Side-chain edits in a nanobody against RimM

The target was the PRC barrel domain of ribosome maturation factor RimM from Natranaerobius thermophilus.

Target sequence: EEDEYYFDQITGLSVVTVEDEFLGTVTNIYQTGSNDVYEVSKEQDDKPILIPALYEVVKKIDLDEQIMIVDLPEGL

Starting nanobody, numbered sequentially along its chain: QLQLVESGGGLVQAGGSMRLSCAASGTGDYLVMGWHRQAPGKQRELVAKILLGLPIYDDSVKGRFTISRDNTKNTVYLQMNSLKVEDTAVYYCAALLLDELREYYWGQGTQVTVSS

Predicted complex (target, then binder):
């Protein structure tokens, strides 16, 4: 289907918020049975962010530009 | 240098419509193109933007304003319908280049005045 992606397509994407904030790149994917969780980190910080692969969170994946756009709820 | 040229502002009656245009004169891939506004005595605030094809609107304009982009002309448009006196502001075009993720480029602004 149109919104199905393989791990090698997701790994390495630059992750940007809807507020235009760069969060890092996808370094790992954890499968939890209900939804995948993307590990996102900047090389220098080494403090990864865990982003659930939910419709309300992952807004767009642009494979041509190698960018994932996310909308993070307040407090995350 | 990237230059952003706004056009289409002016005076309009409340309830009316207006369309703003912004043409980018530089070369490059744009991560963001969009519009901000600043009313007298207020901070500049987002109105609408297109982030890699994803339109994003401030809640105050949802349903009334529509943003669109013509990639062949590097031009972004803001269609403003059902205008209110509260929409009166200077409207600035803004762009963020894909390979320059640090700072927005800004236009000089165009005045939109909505009279009751």
């Amino acid at each position: 289907e149109e919104d199905e992606y393989y791990f090698d397509q997701i790994t390495g994407l630059s992750v940007v918020t809807v507020e235009d904030e760069f969060l890092g790149t996808v370094t790992n994917i954890y499968q939890t049975g209900s939804n995948d969780v993307y590990e996102v980190s900047k090389e220098q910080d080494d403090k990864p962010i865990l982003i659930p692969a939910l419709y309300e969170v992952v807004k767009k994946i642009d494979l041509d530009e190698q960018i994932m756009i996310v909308d993070l709820p307040e407090g995350l | 240098q990237l230059q952003l040229v706004e056009s289409g502002g002016g005076l309009v009656q409340a309830g009316g419509s207006m369309r703003l245009s912004c043409a980018a004169s530089g070369t490059g891939d744009y991560l963001v193109m969009g519009w901000h506004r600043q009313a007298p005595g207020k901070q500049r605030e987002l109105v609408a933007k297109i982030l890699l094809g994803l339109p994003i609107y401030d809640d105050s304009v949802k349903g009334r304003f529509t943003i669109s982009r013509d990639n062949t002309k590097n031009t972004v448009y803001l269609q403003m319908n059902s205008l209110k006196v509260e929409d009166t502001a200077v409207y600035y075009c803004a762009a963020l280049l894909l390979d320059e993720l640090r700072e927005y480029y800004w236009g000089q602004g165009t005045q939109v005045t909505v009279s009751s």

All structures and outcomes described here were computed rather than measured.

The first step changed binder valine 32 to lysine, leucine 51 to methionine and isoleucine 56 to tyrosine, and predicted binding went down. Position 32 lay in CDR1 and the others in CDR2. Neither design could be placed reliably on the target, so contacts offered no explanation. The starting design remained the current lead.

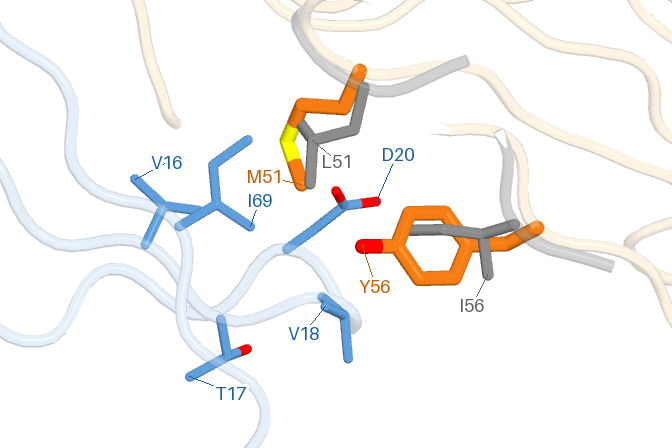
Leucine 51 to methionine and isoleucine 56 to tyrosine near target Val18, Asp20 and Ile69, with old side chains gray, new ones orange and target residues blue. Only one of the repeated predictions is pictured each time, with dashes for its possible hydrogen bonds; the discussion ignores those that don't recur across predictions.

With leucine 54 to threonine and isoleucine 56 to leucine in CDR2, and tyrosine 104 to alanine in CDR3, the binder's predicted grip loosened. Two of these edits removed hydrophobic bulk, but without a dependable pose the loss could not be traced. The variant was set aside.

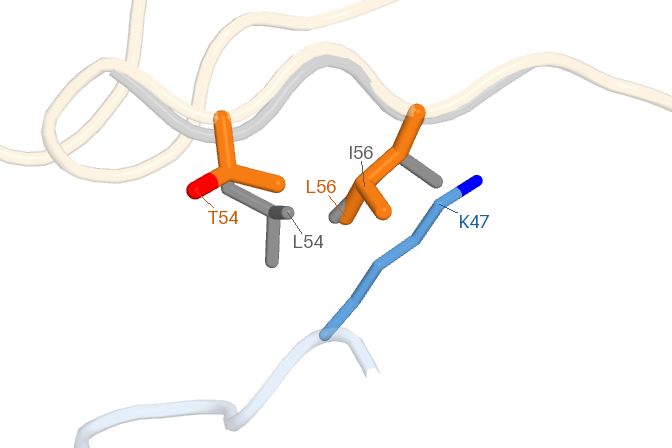
Leucine 54 to threonine and isoleucine 56 to leucine with target Lys47, the old binder overlaid on the new pose.

When valine 32 to lysine and leucine 51 to tyrosine were introduced into the binder, the modelled complex was weaker. Both side chains became larger and more polar, but what they faced remained uncertain, and neither was kept.

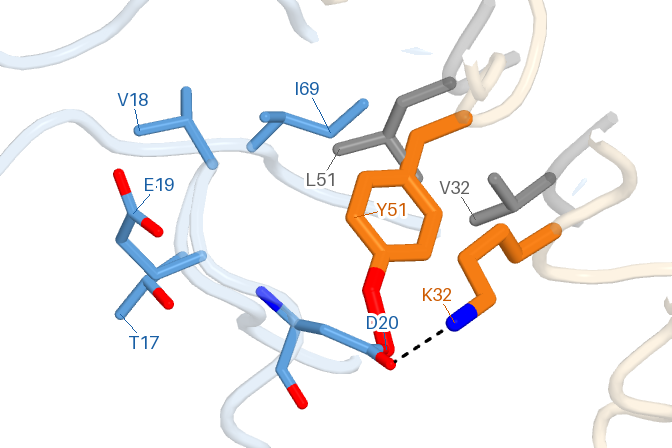
Leucine 51 to tyrosine and valine 32 to lysine near target Val18, Glu19, Asp20 and Ile69.

Carrying leucine 51 to tyrosine alone, the binder was expected to attach less firmly. The aromatic ring was therefore unfavorable even without Lys32, although there was again no trustworthy pose to show why. The current lead stood.

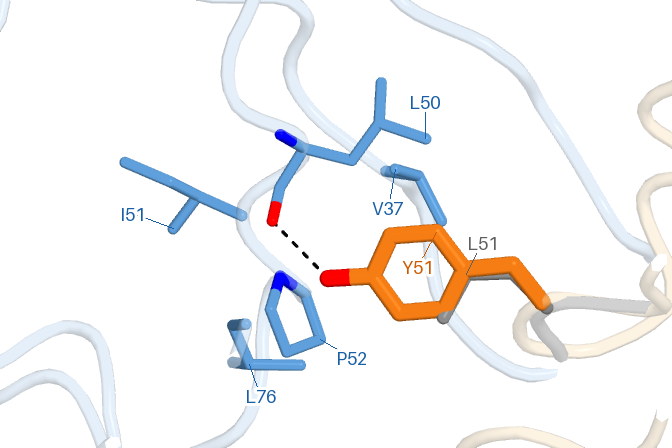
Leucine 51 to tyrosine with target Val37, Leu50, Ile51, Pro52 and Leu76, the old binder overlaid on the new pose.

Leucine 98 to isoleucine and arginine 102 to glycine, placed in CDR3 of the current lead, shifted predicted binding favorably. A credible pose emerged, with binder Ile98 resting against target Glu65 and Ile67, while Gly102 made no lasting contact. The differently branched isoleucine may have fitted better, or removing arginine may have made room for the loop. Both edits were carried forward.

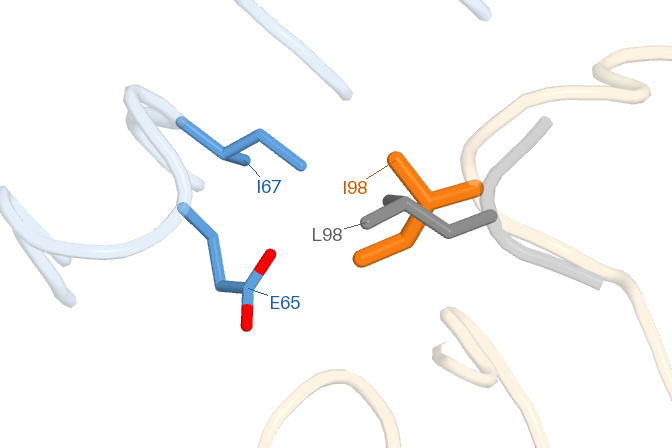
Leucine 98 to isoleucine beside target Glu65 and Ile67.

On changing binder leucine 52 to phenylalanine, isoleucine 56 to valine and tyrosine 104 to arginine, predicted binding fell sharply. Leu52 had made a backbone hydrogen bond to target Lys60 and lain against Glu65, Ile67 and Ile69. Ile56 had covered target Val18, and Tyr104 had both leaned on and hydrogen bonded to target Asp20. With all three sites altered, the pose became unreliable and no single edit could be blamed. All were dropped.

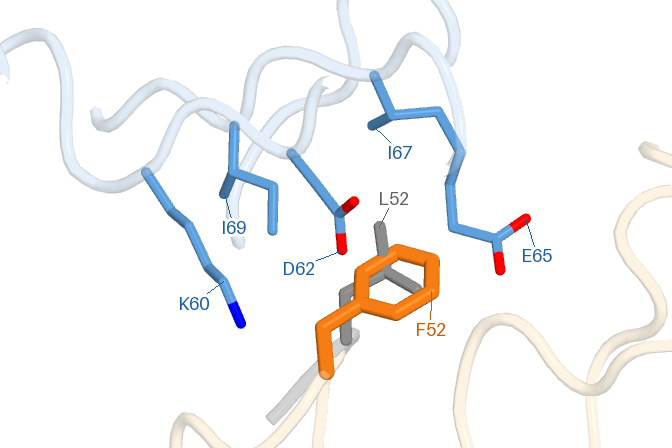
Leucine 52 to phenylalanine near target Lys60, Glu65, Ile67 and Ile69, the variant overlaid on the earlier pose.

In the variant with leucine 31 to valine and leucine 51 to phenylalanine, the predicted grip loosened greatly. Binder Leu31, in CDR1, had only grazed target Val16 and Ile67, whereas Leu51 had sat against target Val18 and Ile69. No convincing pose remained, and the pair was discarded. A ring may have been too bulky for that hydrophobic patch, consistent with the earlier tyrosine, though the shorter residue 31 could have contributed.

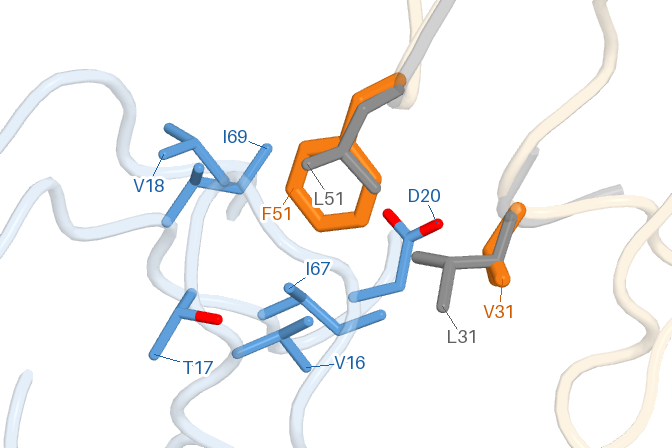
Leucine 51 to phenylalanine and leucine 31 to valine near target Val16, Val18, Ile67 and Ile69, the variant overlaid on the earlier pose.

When valine 32 to serine, leucine 96 to serine and tyrosine 104 to leucine were introduced, the modelled complex was tighter. All three binder positions bordered target Asp20. Ser32 hydrogen bonded to it where valine had merely brushed it, Ser96 in CDR3 kept a marginal contact, and Leu104 gave up the tyrosine's hydrogen bond and most of its packing. Small hydroxyl side chains plausibly suited the carboxylate better than hydrocarbon ones. The three edits were retained together.

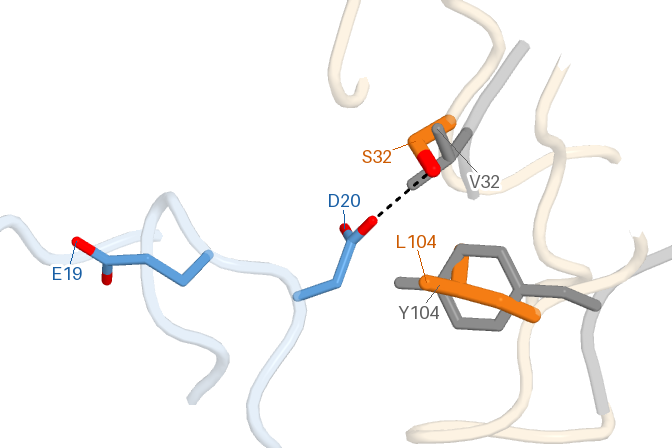
Tyrosine 104 to leucine and valine 32 to serine beside target Glu19 and Asp20.

Carrying glycine 53 to tyrosine in CDR2, the binder was predicted to attach less firmly. Glycine had lightly touched target Lys60, and tyrosine added only a faint contact with target Asp62, while binder Leu52 lost its backbone hydrogen bond to Lys60. Glycine may have permitted the loop shape that this bond required, and it stayed.

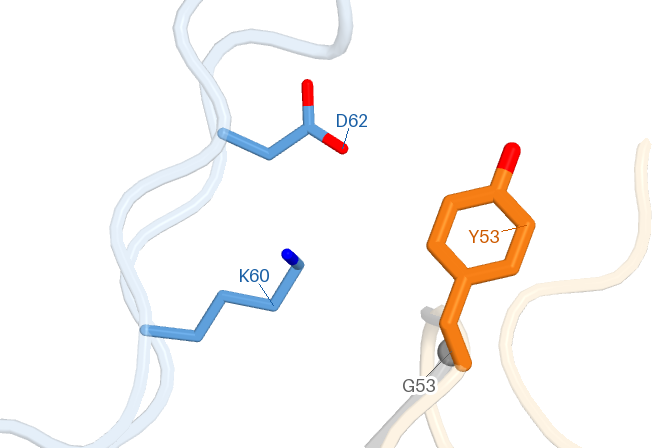
Glycine 53 to tyrosine beside target Lys60 and Asp62.

Leucine 51 to isoleucine, placed in the current lead, shifted computed binding favorably and was kept. Leucine had met both Val18 and Ile69 of the target, and isoleucine retained only Ile69. Elsewhere, however, binder Leu52 and Leu54 settled against target Lys60 and Lys59, respectively, and Ser96 gained a hydrogen bond to target Asp20. Branching closer to the backbone apparently let the surrounding residues seat better.

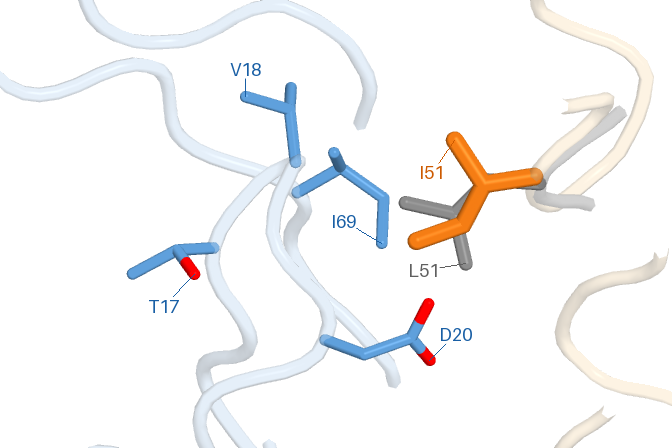
Leucine 51 to isoleucine near target Thr17, Val18, Asp20 and Ile69.

After binder glutamate 103 was changed to arginine, predicted binding stayed about the same. Neither residue at this CDR3 position engaged the target steadily, which probably explained why reversing the charge mattered so little. The edit was not adopted at this step.

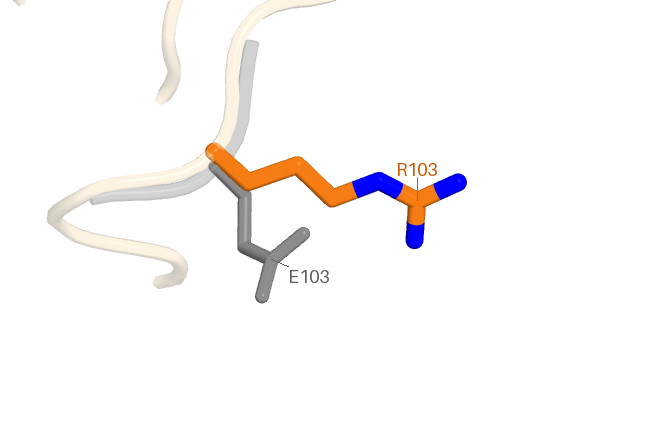
Glutamate 103 to arginine, with no target residue near enough to draw.

With leucine 54 to glutamine and leucine 104 to arginine, the binder's modelled grip loosened greatly. Gln54 only skimmed target Lys59 and Lys60, where leucine had rested on Lys59. Arg104 replaced packing against target Asp20 with a salt bridge to it and a hydrogen bond to the backbone of Glu19. These bonds may not have repaid the lost packing or the cost of stripping water from charged groups. Both leucines stayed.

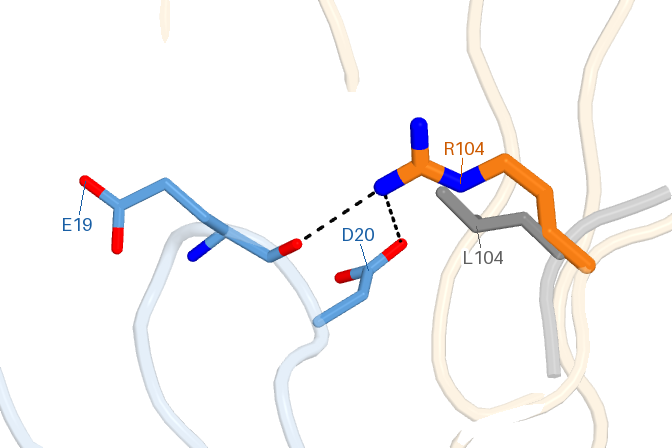
Leucine 104 to arginine beside target Glu19 and Asp20.

When glycine 53 to serine, leucine 54 to tyrosine and glycine 102 to tyrosine were introduced, the predicted complex was far weaker. Binder Leu54 had lain against target Lys59, while Gly53 had just reached target Lys60 and Gly102 had grazed target Asp20 and Phe22. The variant could not be positioned with confidence and was rejected. Side chains at the two glycine positions may have crowded the interface, although no edit's effect was isolated.

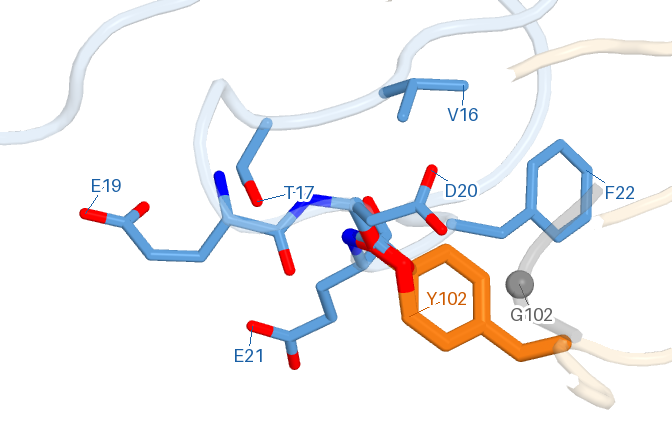
Glycine 102 to tyrosine near target Val16, Asp20, Glu21 and Phe22.

Carrying isoleucine 98 to leucine, glycine 102 to lysine and leucine 104 to tryptophan, the binder was expected to attach much less firmly, and its pose moved. Residue 98 left target Glu65 and Ile67 for a slight touch on the target's own Leu54. Residues 102 and 104 left the Asp20 region, Lys102 forming a salt bridge with target Asp71 and a hydrogen bond to the Leu72 backbone, and Trp104 lying on target Glu74 and Gly75. Binder Leu52, Leu54 and Leu101 lost their packing against target Lys60, Lys59 and Val16, respectively. The enlarged CDR3 seemingly no longer fitted its site, and the current lead stood.

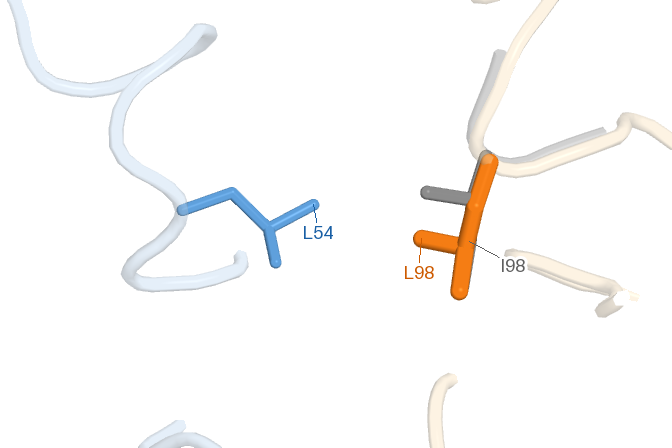
Isoleucine 98 to leucine with target Leu54, the old binder overlaid on the new pose.

Glycine 102 to asparagine, placed alone in the current lead, shifted predicted binding very unfavorably. Asparagine turned a glancing contact with target Phe22 into packing and a hydrogen bond to its backbone. However, binder Ser96 lost its hydrogen bond to target Asp20, Leu104 its packing there, and Leu52 its packing on target Lys60. Even a modest side chain here appeared to unseat other contacts, so glycine was retained.

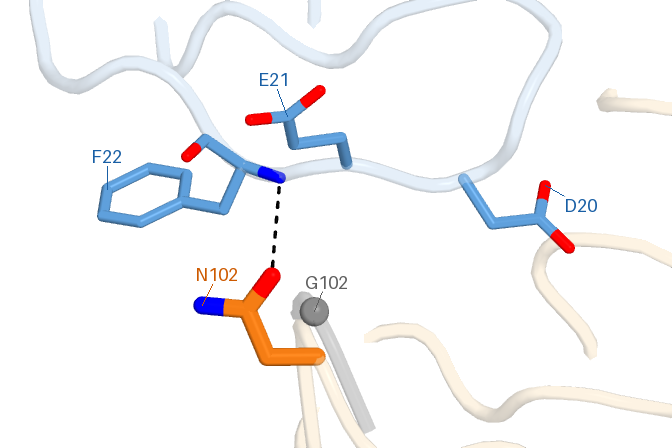
Glycine 102 to asparagine beside target Asp20, Glu21 and Phe22.

On changing proline 55 to isoleucine in CDR2, with aspartate 99 to serine and glutamate 103 to arginine in CDR3, predicted binding went up. None of these positions contacted the target consistently before or after, but binder Leu54 gained packing on target Lys60 and Ile69 as Leu52 lost its packing on Lys60. Removing proline may have relaxed CDR2, and shedding negative charge may have suited the acidic target, though Arg103 alone had made little difference. All three edits were carried forward.

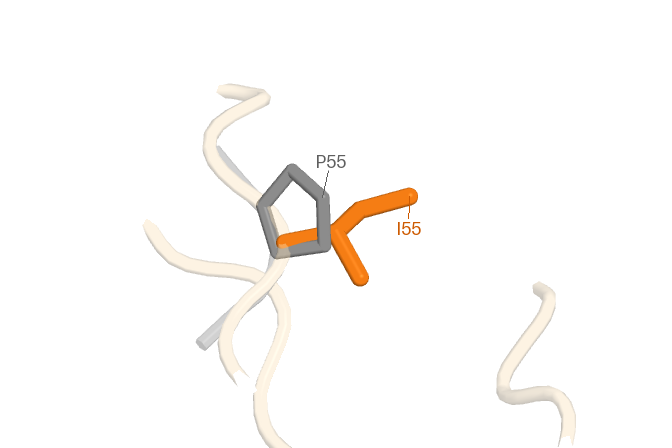
Proline 55 to isoleucine, with no target residue near enough to draw.

With leucine 54 to glutamine and isoleucine 98 to asparagine, the binder's computed grip loosened greatly. Of the leucine's target partners, Lys59, Lys60 and Ile69, glutamine kept only the first. Asn98 exchanged packing on target Glu65 and Ile67 for a hydrogen bond to Glu65, and binder Leu52 lost its backbone bond to Lys60. Amides were probably poor partners for the target's isoleucines and the hydrocarbon stems of its charged residues. Neither edit was kept.

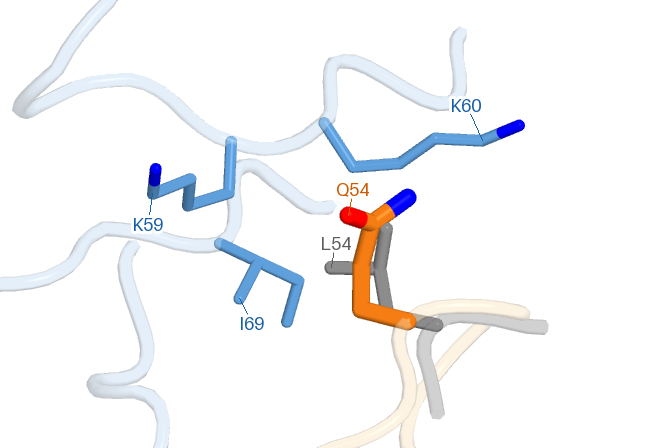
Leucine 54 to glutamine beside target Lys59, Lys60 and Ile69.

When aspartate 29 to serine was introduced in CDR1, the modelled complex was about as tight as before. Binder Asp29 had sat near the similarly charged target Glu65, and serine made no persistent contact. Any repulsion there was presumably mild, and the current lead was unchanged.

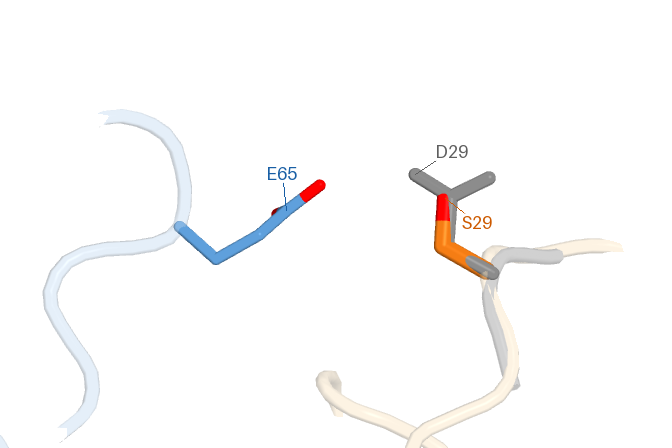
Aspartate 29 to serine near target Glu65.

Carrying glycine 28 to phenylalanine, isoleucine 56 to leucine and isoleucine 98 to leucine, the binder was predicted to attach with roughly equal firmness. Position 28 in CDR1 had no stable contact either way, Leu56 preserved the packing on target Val18, and Leu98 kept target Glu65 but not Ile67. Binder Asp29 also ceased to lie close to Glu65. The aliphatic exchanges seemed tolerable, although opposing effects may have cancelled. The edits were not adopted.

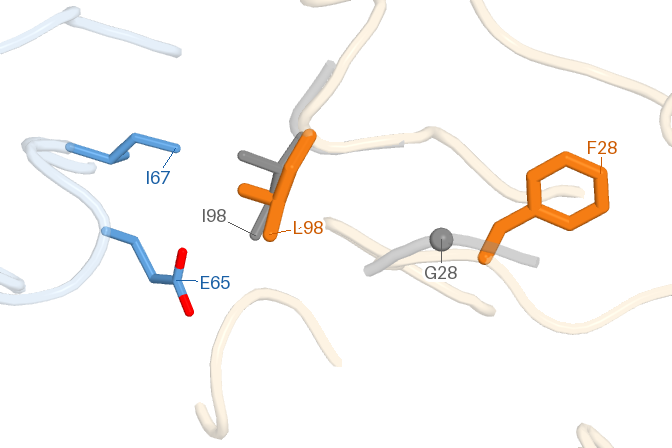
Isoleucine 98 to leucine and glycine 28 to phenylalanine with target Glu65 and Ile67.

The best design overall combined Ser32, Ile51, Ile55, Ser96, Ile98, Ser99, Gly102, Arg103 and Leu104. It was predicted to bind far better than the starting nanobody, through an interface modelled with moderate confidence.

Final sequence: QLQLVESGGGLVQAGGSMRLSCAASGTGDYLSMGWHRQAPGKQRELVAKIILGLIIYDDSVKGRFTISRDNTKNTVYLQMNSLKVEDTAVYYCAASLISELGRLYWGQGTQVTVSS

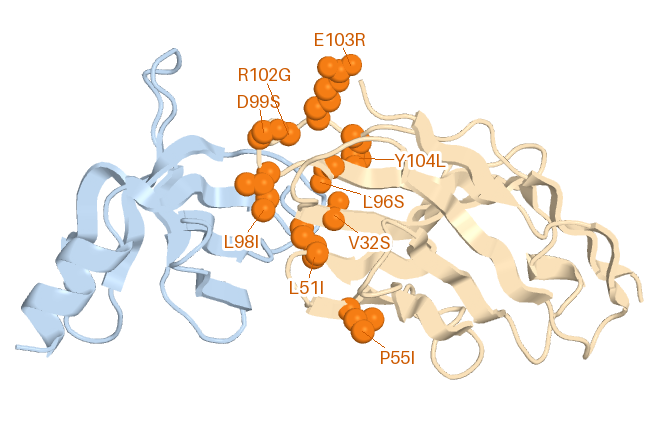
The whole final complex, with the target pale blue, the binder pale orange and side chains that differ from the start as orange spheres.

The predictions favored a binder that covered the target's strands and neighboring loops with aliphatic side chains. In CDR2, Ile51, Leu52 and Leu54 converged on target Ile69, with Leu54 also lying along Lys59 and Lys60, Leu52 making a backbone hydrogen bond to Lys60, and Ile56 covering target Val18. Binder Leu31 and Leu101 met target Val16, Leu101 also reached Phe22, and Ile98 rested on target Glu65 and Ile67. The polar anchor was target Asp20, which received hydrogen bonds from binder Ser32 and Ser96, a salt bridge from Lys49 and packing from Leu104.

The predictions also preferred glycine at binder positions 53 and 102, and isoleucine over leucine at 51. They disfavored aromatic rings at 51 and, on the evidence of combined edits only, polar residues at 54 and 98 and arginine at 104. Variants that gained a hydrogen bond or salt bridge while giving up packing along the target's strands often fared much worse, so a new polar contact was best judged by what it displaced.